The target is ApaG, a small bacterial protein, here from Burkholderiales. The site is a stretch of β-strands and neighbouring loops, where hydrophobic side chains sit among charged ones and some backbone is available for hydrogen bonding. The binder is a 124-residue nanobody. Every structure and binding outcome here is a computed prediction, with no experimental measurement behind it.

Target sequence: MQSPAFDIHVQTAYLADQSAPEREIFAFSYTITIVNCGDAPAQLIARHWKIEDERGPQDEVRGLGVVGQQPLLRPGERFEYSSGCRLRSDTGSMEGSYRFVTEAGEAFDVPVPRFVMHAAQSGGHRVLH

Starting nanobody: QVQLQESGGGLVQPGGSLRLSCAASGRTFSRYGMGWFRQAPGKGREFVASISASGAMFDYTDSVKGRFTISRDNAKNTMYLQMNNLKPEDTATYYCARSKSRGTNFYPSSYTHWGQGTQVTVSS

Numbering runs sequentially along each chain and follows no antibody scheme. Both chains have an I51 and a D59, so watch which one is meant.

In the starting model, the nanobody's CDR2 lies along target residues S83 to R86, with A56 and F58 making backbone hydrogen bonds to R86 and G84. Between them, M57 reaches into a hydrophobic patch formed by the target's Y30, W49, I51, V61 and M94. From CDR3, R102 forms a salt bridge with target D59, T104 hydrogen-bonds to target R47, and F106 and Y107 rest against the target loop around G68. Each variant is compared with the current lead, which at first is this starting design.

The first change is A56E, in CDR2, and the predicted outcome is a steep decline in binding. The alanine sits against target Q58 and D59 while its backbone pairs with R86. With glutamate there, no reliable bound arrangement emerges, so there are no new contacts to inspect. A reasonable inference is that a carboxylate is unwelcome so close to the target's acidic D59, even with R86 nearby.

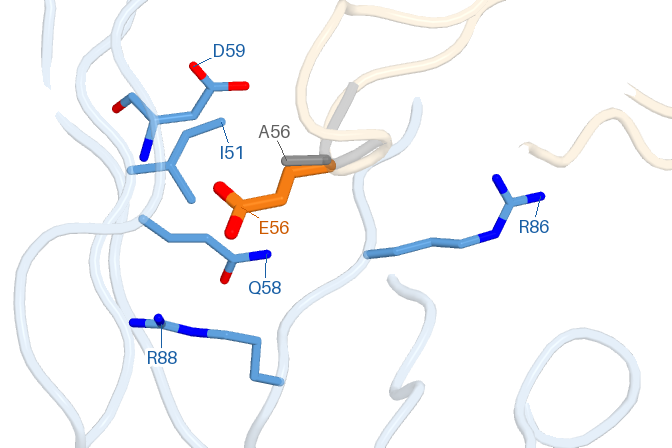
A56E laid onto the earlier design's pose near target I51, Q58, D59 and R86, with the old side chain gray, the new one orange and target residues blue. The close-ups each come from a single predicted structure, whose polar contacts are dashed; the text goes by what most predictions agree on, which may be fewer bonds.

For the variant combining D59N in CDR2 with G103S in CDR3, we'd expect weaker binding than the current lead's. The asparagine keeps the hydrogen bond that binder D59 makes to target S83. The serine leans on target V61 and R62, which glycine only grazes, and hydrogen-bonds to the R62 backbone. That looks like a gain, so the contacts don't explain the decline, and neither change can be blamed individually.

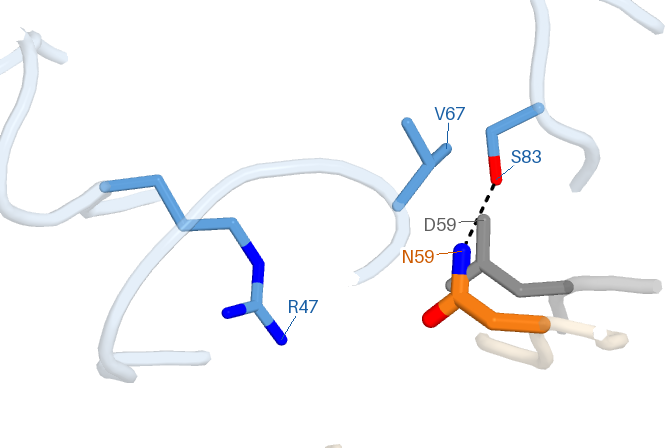
D59N on the binder, shown with target R47, V67 and S83.

The predicted affinity with A56M exceeds that of the current lead. The backbone pairing with target R86 survives, and the side chain now rests on target I51 and Q58 instead of Q58 and D59. Methionine is long, flexible and uncharged, so the gain plausibly comes from covering a hydrophobic isoleucine that alanine cannot reach. A56M is carried forward.

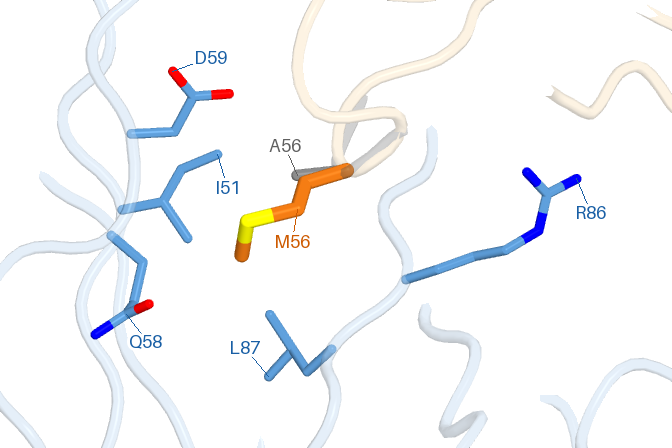
A56M with target I51, Q58, D59, R86 and L87.

Judged against this new lead, I51E in the binder's CDR2 makes no real difference to modelled binding. The isoleucine only brushes target R86, whereas glutamate forms a salt bridge with it, and binder G55 picks up a backbone hydrogen bond to the same arginine. Why no benefit? Possibly the cost of pulling water away from the charges cancels their attraction. The lead keeps its isoleucine.

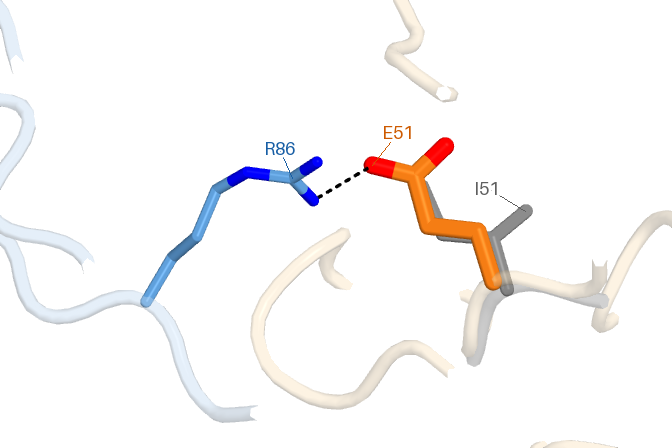
I51E on the binder beside target R86.

Next comes F58N, also in CDR2, and the computed outcome is a large loss of binding. The phenylalanine lies across target G84, C85 and R86, with its backbone hydrogen-bonded to S83 and G84. The asparagine variant cannot be placed on the target with any confidence. Asparagine has the same backbone groups to offer, which suggests that the ring matters: a glycine in a target strand leaves a flat, open surface well suited to an aromatic side chain.

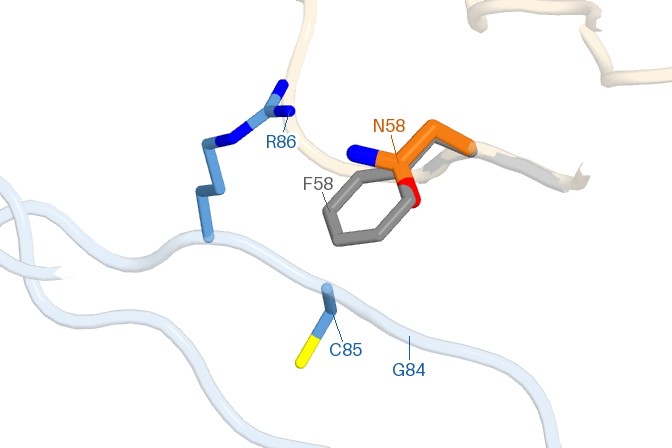
F58N laid onto the earlier design's pose, with target G84, C85 and R86.

With Y107E in CDR3, we'd expect binding on par with the current lead's. The tyrosine contacts target L64 and G68 and hydrogen-bonds to the G68 backbone, while glutamate hardly reaches G68. Binder F106 also loses contact with target R47 and V66, and binder K65 loses a hydrogen bond to the target's S82 backbone, although M57 gains target C85. Giving up so much at no apparent cost suggests that the tyrosine contributes little. The change is not kept.

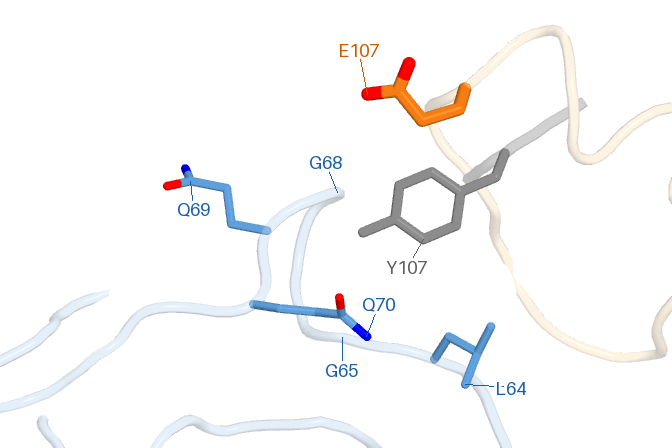
Y107E next to target L64, G65, G68, Q69 and Q70.

The modelled affinity with M56D trails the current lead's by a wide margin. Methionine's contacts with target I51 and Q58 give way to a complex too uncertain to interpret. Lost hydrophobic contact is unlikely to be the whole story, since the starting design docks with only alanine here. Both acids have now had the same effect, which points to negative charge being poorly tolerated near target I51 and D59.

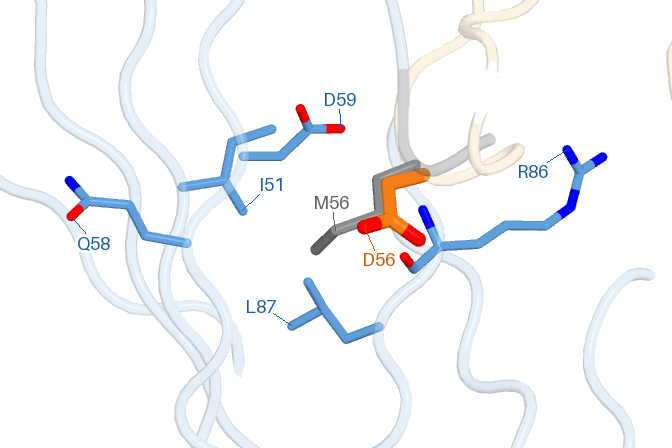
M56D with target I51, Q58, D59, R86 and L87.

Against the current lead, F58M together with F106L gives greatly diminished predicted binding. This variant removes the CDR2 ring lying on target G84 to R86 and the CDR3 ring lying on target R47, V66, V67 and G68, and it yields no trustworthy binding geometry. Both replacements are hydrophobic, so greasiness alone seems insufficient at one position or both. We can't tell which from this pair.

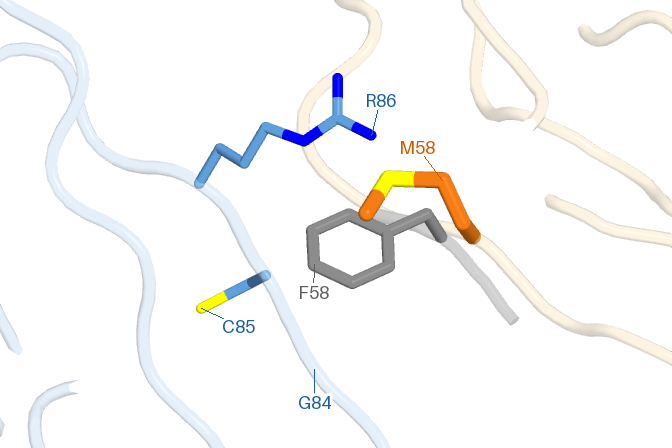
F58M with target G84, C85 and R86.

The change G103M is made in CDR3, and the predicted outcome is an improvement. Where glycine just skims target V61 and R62, methionine settles against R47, V61, R62 and G63. It probably fills unused space, pairing its nonpolar side chain with the valine and the hydrocarbon stems of the arginines. There is some rearrangement: binder M57 trades target W49 and V61 for C85, and binder K65 loses its hydrogen bond to target S82. G103M joins A56M in the lead.

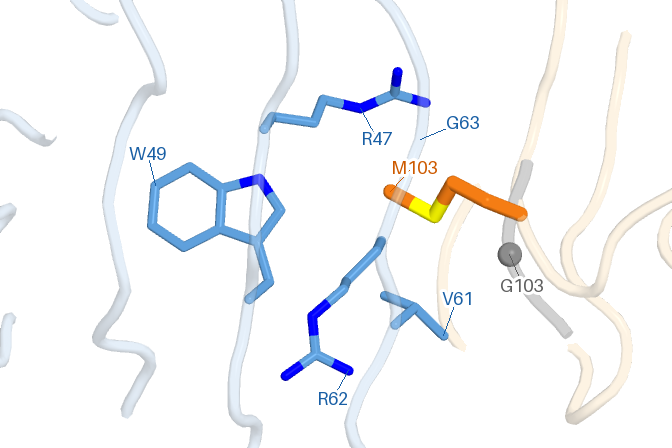
G103M among target R47, W49, V61, R62 and G63.

For the variant with N105E and Y107Q, both in CDR3, we'd expect stronger binding than the current lead's. N105 has no persistent contact with the target, and its glutamate replacement only grazes G63. Glutamine at 107 gives up the tyrosine's packing and hydrogen bond at target G68, keeping just a glancing touch. These contacts don't account for the gain. An effect on loop shape or overall charge is conceivable, but neither change is isolated, and both are carried forward.

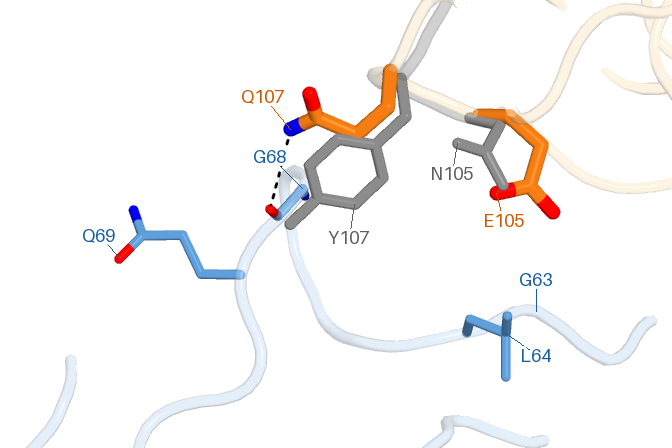
N105E and Y107Q near target G63, L64, G68 and Q69.

The computed affinity with M56A, which restores the starting residue, falls short of the current lead's. Alanine keeps the backbone hydrogen bond to target R86 but loses methionine's contacts with target I51 and Q58. This is a useful control: with the backbone pairing present in both, the side chain appears to supply the advantage, and it still does so after the CDR3 changes. M56 stays.

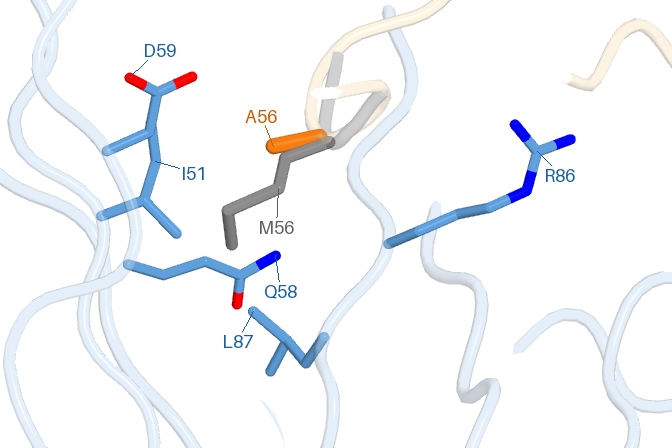
M56A with target I51, Q58, D59, R86 and L87.

Compared with the current lead, F58W plus M103G gives much poorer modelled binding. Tryptophan keeps phenylalanine's contacts with target G84, C85 and R86 and adds a backbone hydrogen bond to S83. Glycine at 103 abandons methionine's packing and only just reaches target V61, while binder M57 shifts from C85 back to W49 and V61. Undoing G103M presumably accounts for some of the loss. The larger ring may also cost something, but this variant can't separate the two.

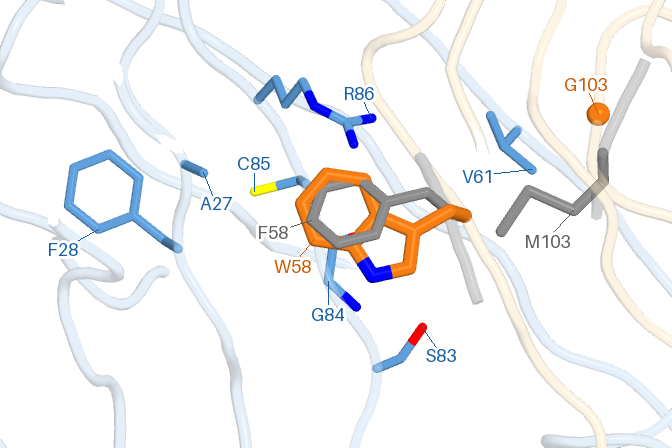
F58W and M103G with target A27, F28, V61 and S83 through R86.

Another variant pairs S54D in CDR2 with R102N in CDR3, and the predicted outcome is a sharp decline. Both original residues engage target D59, the serine by a hydrogen bond and the arginine by a salt bridge. Now aspartate puts a negative charge beside that acid, and asparagine has no lasting target contact. Binder M57 loses target M94 and M103 loses R47 and R62, while M56 gains target D59 and F58 gains L15 and A27. Swapping attraction for repulsion is the likely cause, though the share of each change is unknown.

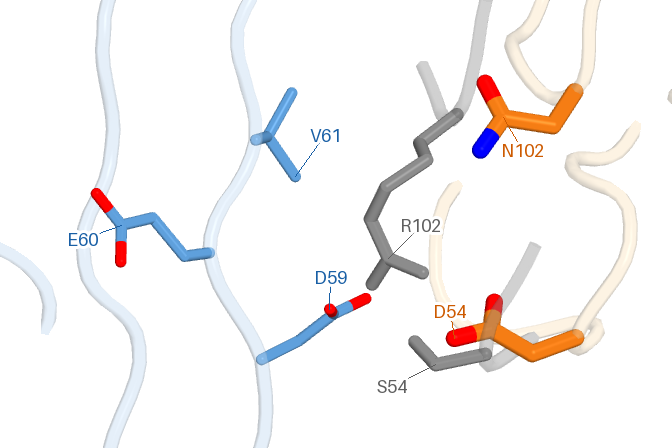
S54D and R102N facing target D59, E60 and V61.

With R102K alone, we'd expect binding to roughly match the current lead's. Lysine preserves the salt bridge to target D59, and adds a hydrogen bond to the E60 backbone and contact with V61. The extras bring no clear benefit, which suggests that the positive charge is what counts and either basic residue can provide it. The lead retains arginine.

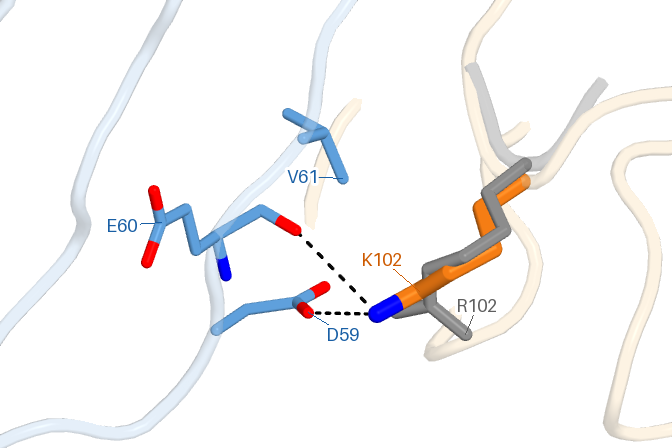
R102K with target D59, E60 and V61.

The predicted affinity with the binder changes I51V and S54H, both in CDR2, about equals that of the current lead. Valine, like isoleucine, makes only marginal contact with target R86. Histidine rests against target D59 in place of serine's hydrogen bond. That bond therefore looks dispensable, at least in this combination and with a replacement that brings no negative charge. Neither change is adopted.

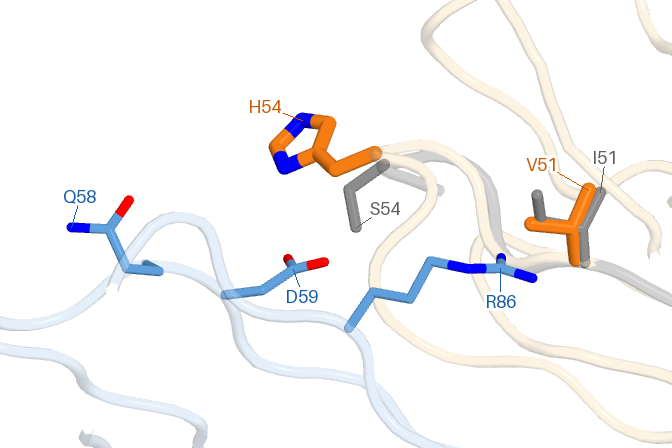
Binder changes I51V and S54H with target Q58, D59 and R86.

Judged against the current lead, F58Q with M103F is predicted to weaken binding drastically. Glutamine removes the ring from target G84 to R86, and a rigid phenylalanine replaces the flexible methionine that fits against target R47 and V61 to G63. No credible docked structure results. The resemblance to F58N makes position 58 a suspect, so this says little about whether 103 could accept a ring.

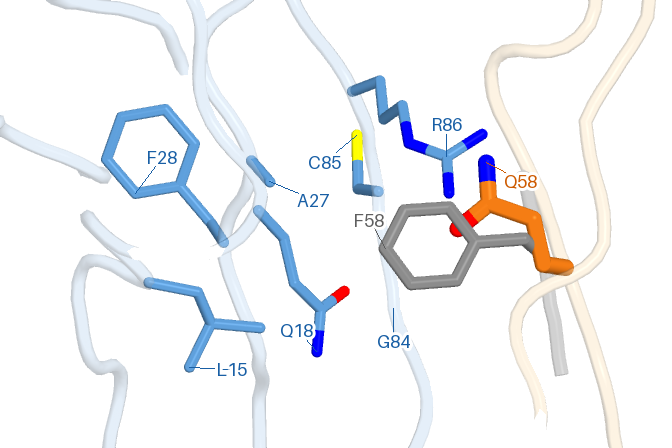
F58Q with target L15, Q18, A27, F28, G84, C85 and R86.

The best design overall carries A56M, G103M, N105E and Y107Q. It is predicted to bind far better than the starting nanobody, and its interface is modelled with confidence.

Final nanobody: QVQLQESGGGLVQPGGSLRLSCAASGRTFSRYGMGWFRQAPGKGREFVASISASGMMFDYTDSVKGRFTISRDNAKNTMYLQMNNLKPEDTATYYCARSKSRMTEFQPSSYTHWGQGTQVTVSS

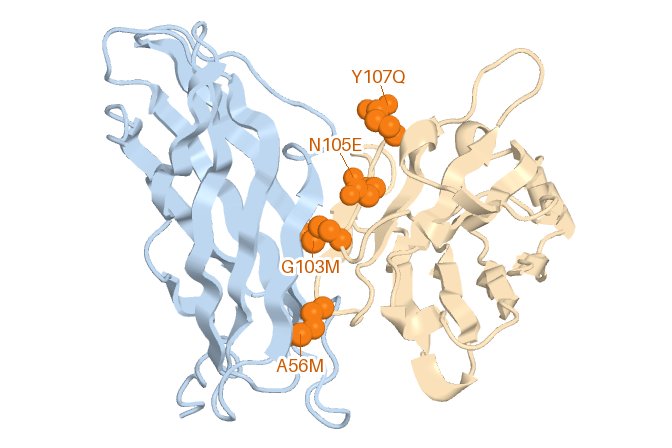
The final complex, with the target pale blue, the binder pale orange and the side chains that differ from the start as orange spheres.

What the predictions favor for this target is a CDR2 that pairs its backbone with the target's G84 to R86 strand and surrounds that pairing with nonpolar side chains. Binder position 56 does best with methionine reaching target I51, and M57 sits on target Y30, I51, C85 and M94, though it is never varied. Keep phenylalanine at 58: every variant replacing it fares much worse, even if only F58N tests the position alone.

In CDR3, the models favor methionine at 103 against target R47 and V61 to G63, and arginine or lysine at 102 facing target D59. The hydrogen bonds from T104 to target R47 and from binder D59 to target S83 persist in the final design, as does F106 on target V67 and G68, but their individual worth is untested. Binder positions 51 and 107 look permissive, and polar E105 and Q107 are favored as a pair. Avoid acids at 56, and be wary of any change that adds negative charge or removes positive charge around target D59.